# Antibody Fv variants against a Bacillota acyl carrier protein

The target is an acyl carrier protein from Bacillota, a small acidic protein that carries growing acyl chains during fatty acid synthesis. The site is a largely helical surface on which exposed hydrophobic side chains lie among aspartates and glutamates.

Target sequence: MVFEKIKGIVEEQLDIDEEITKETSFEDMGVDSLDIFQLVVELEEAFEIEIDDSEAASMKTIGDAVEFVEKKIAK

Starting Fv: VH: EVQLVQSGAEVKKPGSSVKVSCKASGGSSSIIIDSWVRQAPGQGLEWMGGIDPKTGTTNYAQKFQGRVTITADESTSTAYMELSSLRSEDTAVYYCARFELSFSRSGDEAPSWGQGTLVTVSS VL: NFMLTQPHSVSESPGKTVTISCTRSSGSFHSKFVYWYQQRPGSAPTTVIYRGSDRPSGVPDRFSGSIDSSSNSASLTISGLKTEDEADYYCQSLEVRNILLVFGGGTKLTVL

In silico complex, binder last:
Amino acid sequence: MVFEKIKGIVEEQLDIDEEITKETSFEDMGVDSLDIFQLVVELEEAFEIEIDDSEAASMKTIGDAVEFVEKKIAK
Amino acid sequence: EVQLVQSGAEVKKPGSSVKVSCKASGGSSSIIIDSWVRQAPGQGLEWMGGIDPKTGTTNYAQKFQGRVTITADESTSTAYMELSSLRSEDTAVYYCARFELSFSRSGDEAPSWGQGTLVTVSS
Amino acid sequence: NFMLTQPHSVSESPGKTVTISCTRSSGSFHSKFVYWYQQRPGSAPTTVIYRGSDRPSGVPDRFSGSIDSSSNSASLTISGLKTEDEADYYCQSLEVRNILLVFGGGTKLTVL
Repeated sequence: MVFEKIKGIVEEQLDIDEEITKETSFEDMGVDSLDIFQLVVELEEAFEIEIDDSEAASMKTIGDAVEFVEKKIAK
Repeated sequence: EVQLVQSGAEVKKPGSSVKVSCKASGGSSSIIIDSWVRQAPGQGLEWMGGIDPKTGTTNYAQKFQGRVTITADESTSTAYMELSSLRSEDTAVYYCARFELSFSRSGDEAPSWGQGTLVTVSS
Repeated sequence: NFMLTQPHSVSESPGKTVTISCTRSSGSFHSKFVYWYQQRPGSAPTTVIYRGSDRPSGVPDRFSGSIDSSSNSASLTISGLKTEDEADYYCQSLEVRNILLVFGGGTKLTVL
């Protein structure tokens, strides 16, 4: 659920046509720091959360992003 | 806070080129966009192009494609804009603006503007 | 490819409130990539709003920014209008990934 939404954002924002899984790393996608910054801002808007510098730095894979978002939106 | 200081005013002949510098001092972010904007007398702000100074990646407004070259020297924190084949309608004040971005709301800085560089193109 | 449309001019009396609109022609605004600049005659622009609604240090809290997704517009609101607020105001959108800036045409604010 969160994974599919994040996957959709990544595919749309970064024009990725490779298979994306939770193990996919941002480095392996070949994206640069402007791409990552834009992705993080899109995640903040889509899920109505805030992501700080240290949290963003700890996100190395799609799975990291999923876990972070799930933690932020859990009730 | 980031301070941007541009090179001084220039008077140029039609057909020549001009290169304006913009030196940044103060703050430092890992995510930076340096942009160039001009303003002809009595006109609005017109974007020319920008650069990520860490990678050298550029994008130019279509109107200036082929005449503008934007470069950066990260070691001196200086960006440059060169406009070639000058015409009288290129007479304007040329501004640099810097965006320092961060992964957190509290880490972003407001964009800073240089003081402007008047370029006069006359025969 | 999109445009940002601003009214050419607005005017209002001292002490009143003015709102300057900035309508995006296609695609949606991203709230963190919307900026407002003030430019007084003979001066460089200065930032009065960044990230859609944030004020730089030194900008009074009577300046505020907002985004209305239903009309696809951003707004700069200036309350308690003062004569020193008379200036040109520009909205600007940033596409970070593409290093693309789009400026509105500017709005001349007159304080009567």

All structures here are computed, and every statement about binding rests on a prediction of interface quality rather than a measurement. Binder residues are marked HC (heavy chain) or LC (light chain) and numbered sequentially along each chain, not by an antibody scheme. Each design is made from and compared with the parent, the best design up to that point.

## LC His30Leu

LC His30, in CDR-L1, lies against target Val41, Glu42 and Glu45 and hydrogen bonds to both glutamates. With leucine in its place, predicted affinity rises, and this design becomes the parent.

LC Leu30 rests on the two glutamates without those bonds, while the backbone of LC Ser31 gains a hydrogen bond to target Glu45. Farther away, LC Arg97 settles against target Gln13 but loses its salt bridges to Asp15 and Asp35 and its bond to the Leu14 backbone. An aliphatic side chain may seat CDR-L1 well enough to outweigh these losses.

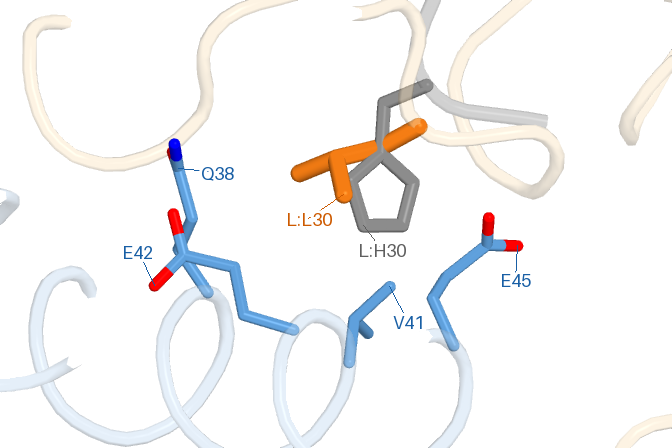
LC His30Leu, with the old side chain in gray, the new one in orange, and target Gln38, Val41, Glu42 and Glu45 in blue. Dashes in these pictures mark polar contacts in a single prediction; the discussion ignores those that don't recur across predictions.

## HC Asp52Lys + HC Leu101Tyr

HC Asp52 in CDR-H2 only grazes target Leu34, whereas HC Leu101 in CDR-H3 packs against target Phe37. Predicted affinity falls sharply when they become lysine and tyrosine, and the parent is kept.

The complex cannot be modelled with confidence, so the new contacts are unknown. Tyrosine may be too bulky beside target Phe37, but the two mutations are not separated here.

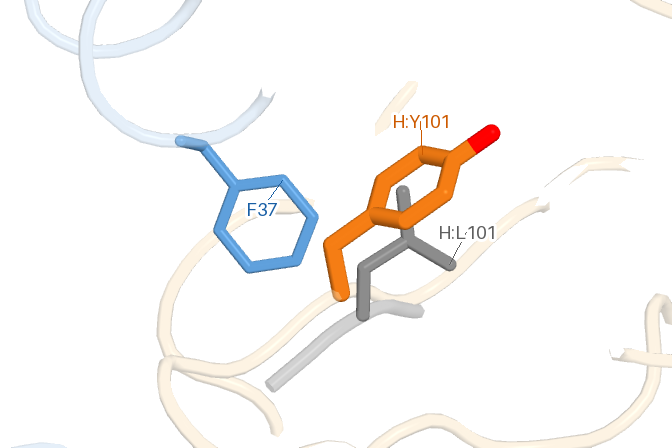
HC Leu101Tyr beside target Phe37, with the variant laid onto the parent's pose.

## HC Asp52Lys + LC Ile99Val

The same lysine is now paired with a shorter side chain in CDR-L3, where LC Ile99 contacts target Leu34. Predicted affinity falls, and neither mutation is retained.

HC Lys52 forms a salt bridge with target Asp32 and touches Leu34, but LC Val99 makes no consistent contact with the target. The new charge pair may fail to repay the hydrophobic contact lost from CDR-L3, although either mutation could be responsible.

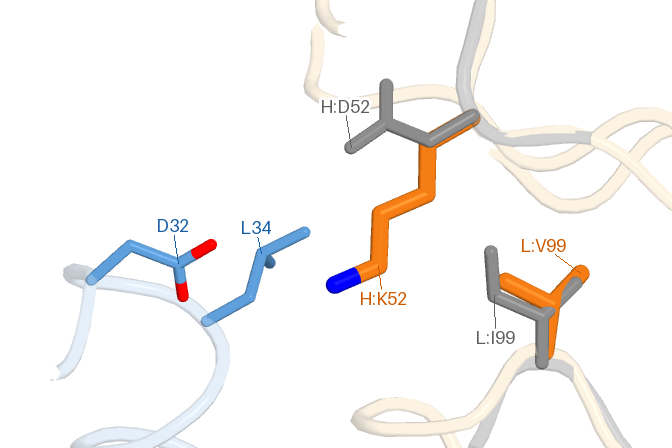
HC Asp52Lys + LC Ile99Val near target Asp32 and Leu34, with the parent laid onto the new pose.

## HC Ser102Asp

HC Ser102 in CDR-H3 makes only glancing contact with target Phe37 and Asp53. Aspartate here brings a steep fall in predicted affinity and is discarded.

No reliable binding pose emerges. A plausible cause is repulsion from target Asp53, which could dislodge the neighboring HC Phe103 and HC Ser104 from their backbone hydrogen bonds to that residue.

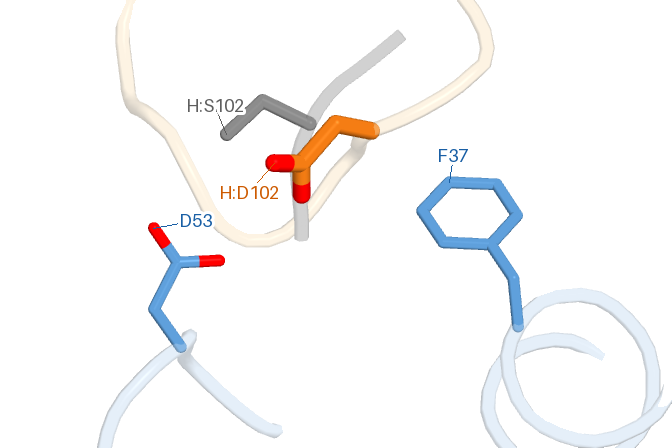
HC Ser102Asp with target Phe37 and Asp53, the variant superposed on the parent's pose.

## LC Glu95Gln

This mutation removes a negative charge from CDR-L3, where LC Glu95 just reaches target Gln38. Predicted affinity is essentially unchanged, so the parent stands.

The glutamine makes the same marginal contact, suggesting that the charge is too peripheral to matter much.

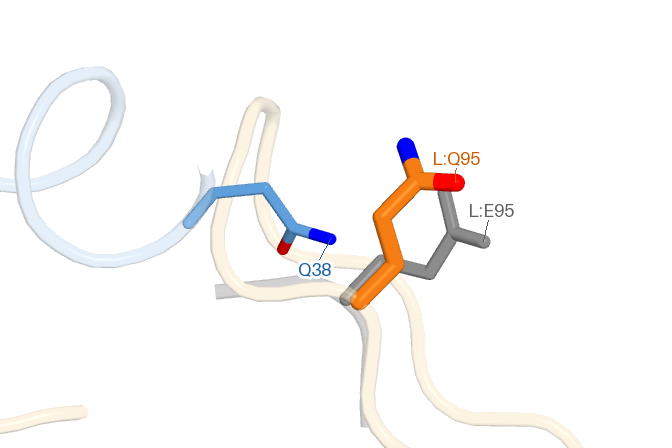
LC Glu95Gln next to target Gln38.

## LC Phe33Leu

LC Phe33 in CDR-L1 spreads across target Phe37, Gln38 and Val41. Replacing it with leucine makes predicted affinity rise, and the mutation is carried forward.

LC Leu33 touches only target Val41. LC Leu30 now reaches that valine too, while LC Lys32 shifts its packing from target Val41 to Glu44. The smaller side chain probably lets the whole loop fit the helix better, even though it covers less of the target itself.

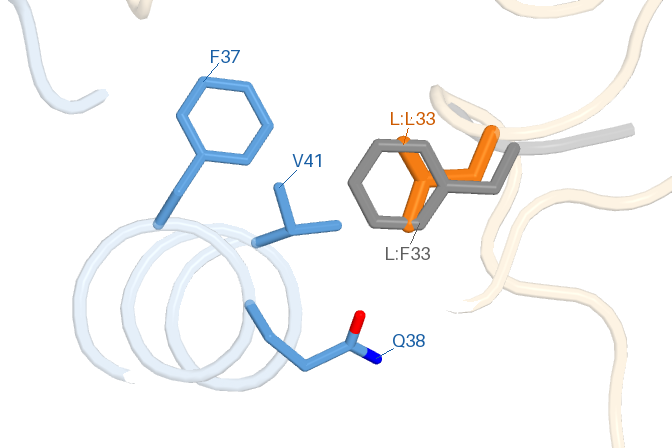
LC Phe33Leu with target Phe37, Gln38 and Val41.

## LC Leu30Ile

LC Leu30, which now contacts target Val41, Glu42 and Glu45, is exchanged for its β-branched isomer. Predicted affinity holds about level, and leucine stays.

LC Ile30 keeps only the contact with target Glu42. The position appears to accept either aliphatic shape without needing every contact that leucine makes.

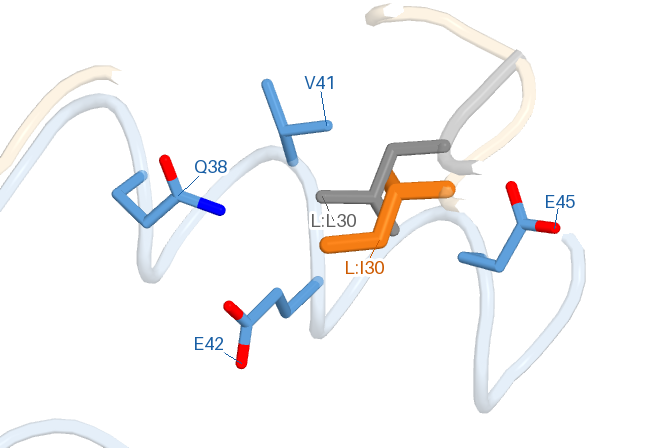
LC Leu30Ile facing target Gln38, Val41, Glu42 and Glu45.

## LC Val96Ile

In CDR-L3, LC Val96 sits among target Leu34, Phe37 and Gln38, with a backbone hydrogen bond to the glutamine. On enlargement to isoleucine, predicted affinity falls, so valine is retained.

LC Ile96 has the same partners and the same hydrogen bond, so the contacts do not explain the result. The space may simply be too snug for another carbon.

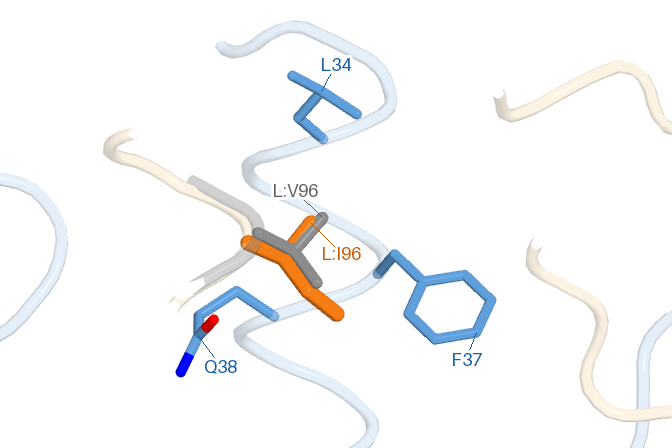
LC Val96Ile among target Leu34, Phe37 and Gln38.

## HC Asp52Leu + LC Phe29Ile

In the current parent, HC Asp52 rests on target Leu34, and LC Phe29 in CDR-L1 brushes target Glu45. With leucine and isoleucine at these positions, predicted affinity falls a long way. The pair is dropped.

Both new residues keep the contacts of the old ones, leaving no evident cause. Either original side chain might support the shape of its own loop.

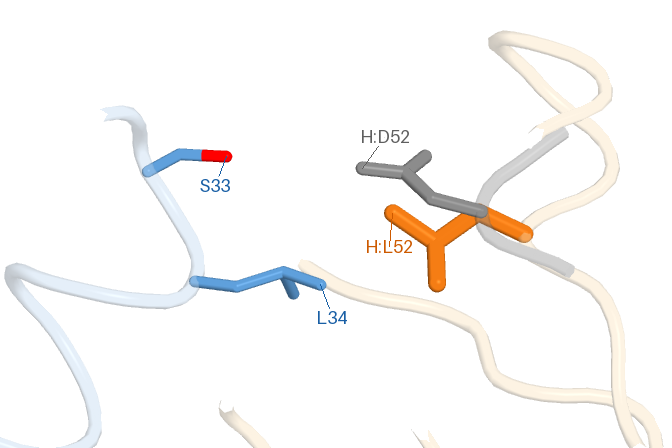
HC Asp52Leu beside target Ser33 and Leu34.

## HC Ile31Leu + LC Arg97Leu

HC Ile31 in CDR-H1 contacts target Phe37. LC Arg97 in CDR-L3 lies along target Gln13, Asp35 and Gln38, hydrogen bonding to the Gln13 backbone and, through its own backbone, to Gln38. Changing both to leucine produces a large fall in predicted affinity, and the parent remains.

HC Leu31 adds contacts with target Ser33 and Leu34. LC Leu97 still lies against the target but makes neither hydrogen bond, and LC Ile99 leaves target Leu34. Losing a polar, cationic anchor on an acidic surface is a likely cost, though neither mutation is tested alone.

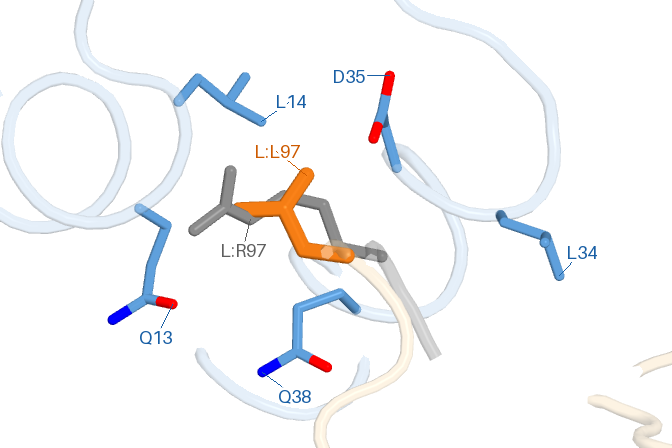
LC Arg97Leu with target Gln13, Leu14, Leu34, Asp35 and Gln38.

## LC Leu30Pro

Proline replaces LC Leu30 opposite target Val41, Glu42 and Glu45. Predicted affinity falls steeply, and leucine is kept.

LC Pro30 has no stable contact with the target. Since isoleucine gives up some contacts at no evident cost, proline probably does further harm by constraining the backbone next to LC Ser31.

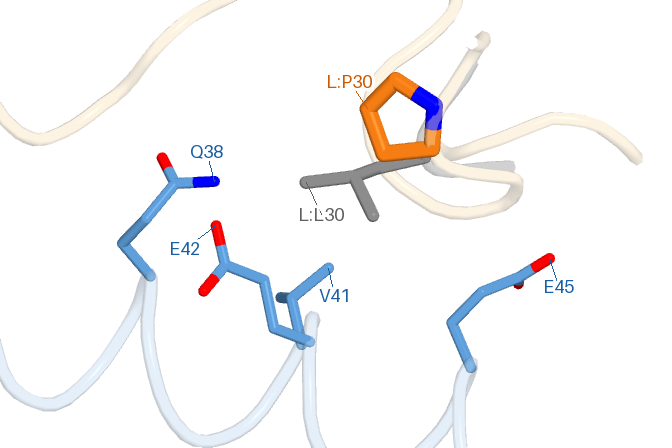
LC Leu30Pro opposite target Gln38, Val41, Glu42 and Glu45.

## LC Glu95Gln with LC Leu33 present

The glutamine mutation recurs in a parent that carries LC Leu33, with LC Glu95 still at the fringe of target Gln38. Again predicted affinity scarcely moves, and the mutation is not adopted.

LC Gln95 remains just as peripheral, consistent with a position that accepts either acid or amide.

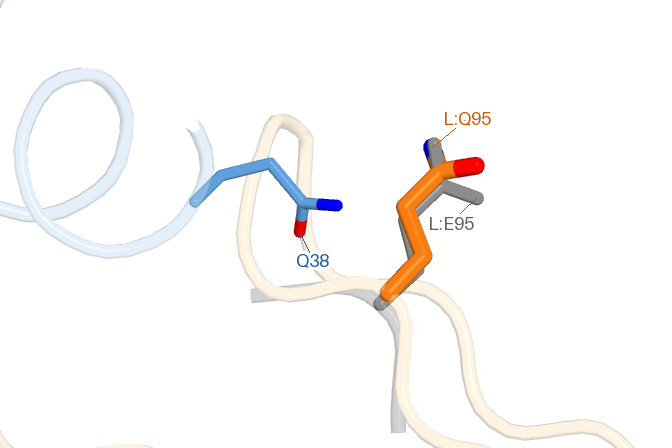
LC Glu95Gln and target Gln38.

## LC Ser31Asp

LC Ser31 in CDR-L1 hydrogen bonds to target Glu45 through both its backbone and its hydroxyl. When it becomes aspartate, predicted affinity falls heavily, and the design is set aside.

LC Asp31 loses both bonds, touches target Val41 and places its carboxylate near Glu44. LC Lys32 loses its salt bridge to that glutamate, and LC Leu33 comes off target Val41. Charge repulsion seems to unsettle much of the loop.

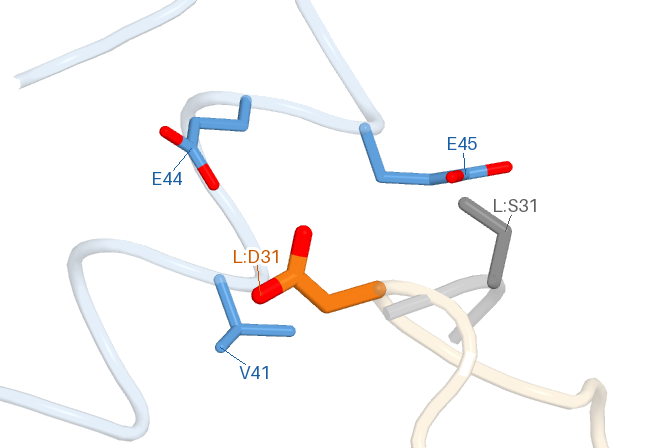
LC Ser31Asp near target Val41, Glu44 and Glu45.

## HC Thr55Leu + LC Lys32Arg

HC Thr55 in CDR-H2 has no persistent target contact, while LC Lys32 in CDR-L1 leans on target Glu44 and forms salt bridges with Glu44 and Glu50. With leucine and arginine installed, predicted affinity rises, and both pass into the new parent.

HC Leu55 reaches target Asp32 and Leu34. LC Arg32 keeps the bridge to target Glu44, gives up Glu50 and lies across Phe37 and Val41. HC Ile31 also gains target Ser33 and Leu34, and HC Phe103 trades target Asp52 for Ile36. Both mutations plausibly improve hydrophobic coverage, but this design cannot divide the credit.

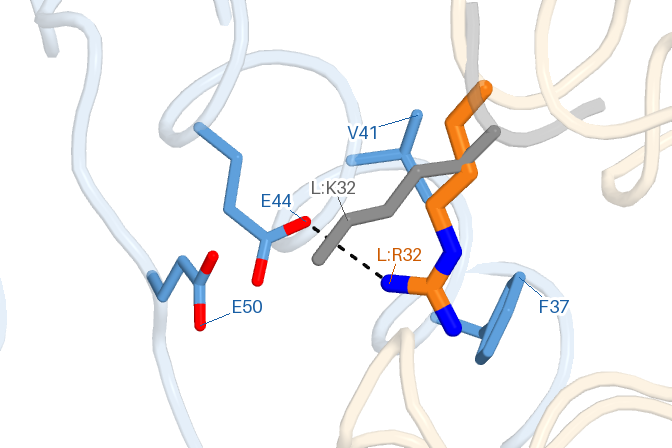
LC Lys32Arg with target Phe37, Val41, Glu44 and Glu50.

## LC Ile99Trp

Tryptophan takes the place of LC Ile99, which sits against target Leu34. The result is a sharp fall in predicted affinity, so isoleucine stays.

LC Trp99 still touches that leucine, but the heavy chain loses contacts nearby: HC Ile31 with target Ser33, HC Asp52 with target Leu34, and HC Leu55 with target Asp32. The large indole may wedge this end of the helix away from the heavy chain.

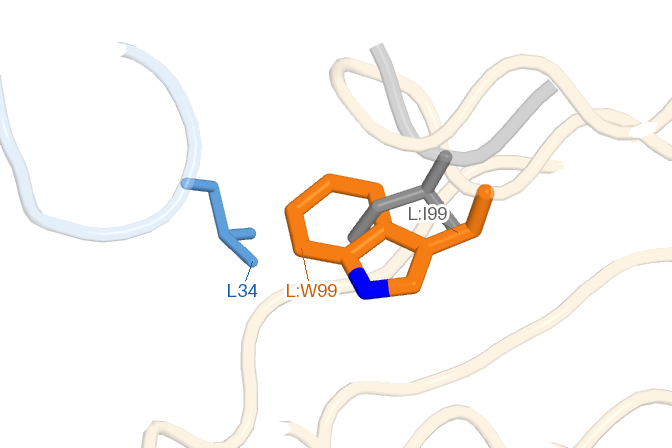
LC Ile99Trp against target Leu34.

## LC Arg32Lys

LC Arg32, which covers target Phe37 and Val41 and pairs with Glu44, reverts to lysine while HC Leu55 stays in place. Predicted affinity falls, and arginine is retained.

LC Lys32 preserves the salt bridge but touches neither hydrophobic residue. In CDR-H3, HC Ser104 loses a hydrogen bond to the backbone of target Asp53, and HC Arg105 loses contact with target Glu50. This single mutation indicates that arginine contributes more than charge, probably through its broader packing surface.

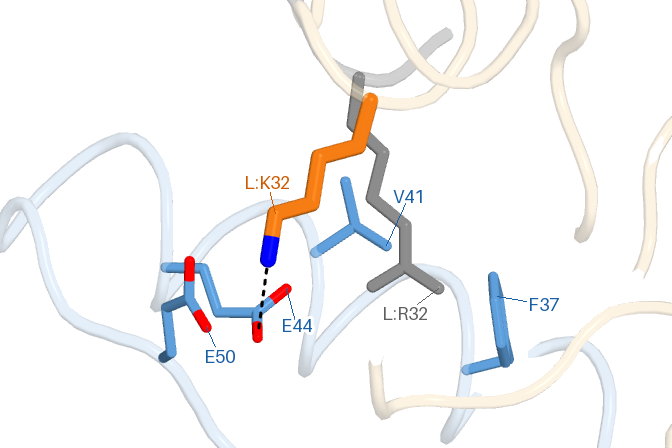
LC Arg32Lys with target Phe37, Val41, Glu44 and Glu50.

## The resulting Fv

The best design of the series carries HC Thr55Leu + LC His30Leu + LC Lys32Arg + LC Phe33Leu. Its predicted affinity is far above that of the starting Fv, and its interface is modelled with confidence.

Final Fv: VH: EVQLVQSGAEVKKPGSSVKVSCKASGGSSSIIIDSWVRQAPGQGLEWMGGIDPKLGTTNYAQKFQGRVTITADESTSTAYMELSSLRSEDTAVYYCARFELSFSRSGDEAPSWGQGTLVTVSS VL: NFMLTQPHSVSESPGKTVTISCTRSSGSFLSRLVYWYQQRPGSAPTTVIYRGSDRPSGVPDRFSGSIDSSSNSASLTISGLKTEDEADYYCQSLEVRNILLVFGGGTKLTVL

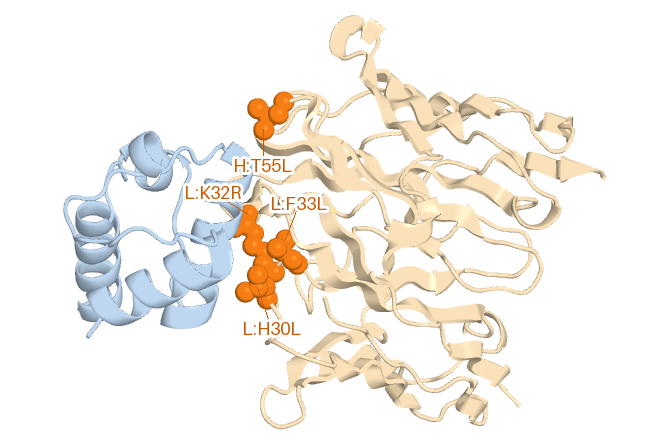
The whole final complex, with the target in pale blue, the binder in pale orange and the side chains that differ from the start as orange spheres.

## What the target wants from a binder

The predictions favor close coverage of target Leu34, Phe37 and Val41, largely by aliphatic side chains of moderate size. Around target Leu34, valine is preferred to isoleucine at LC 96, and isoleucine to tryptophan at LC 99. HC Ile31 and HC Leu55 add cover there, although neither is varied alone. HC Leu101 and HC Phe103 meet target Phe37, and the CDR-H3 backbone bonds to target Asp53. Near target Val41, leucine is preferred to phenylalanine at LC 33, and leucine or isoleucine suits LC 30.

At the acidic rim, the predictions favor hydrogen bond donors and positive side chains that also pack: LC Ser31 at target Glu45, LC Arg32 at target Glu44 and, less certainly, LC Arg97 by target Gln13 and Asp35. They disfavor aspartate near the target's carboxylates at LC 31 or HC 102, proline at LC 30, and extra bulk where CDR-L3 meets target Leu34.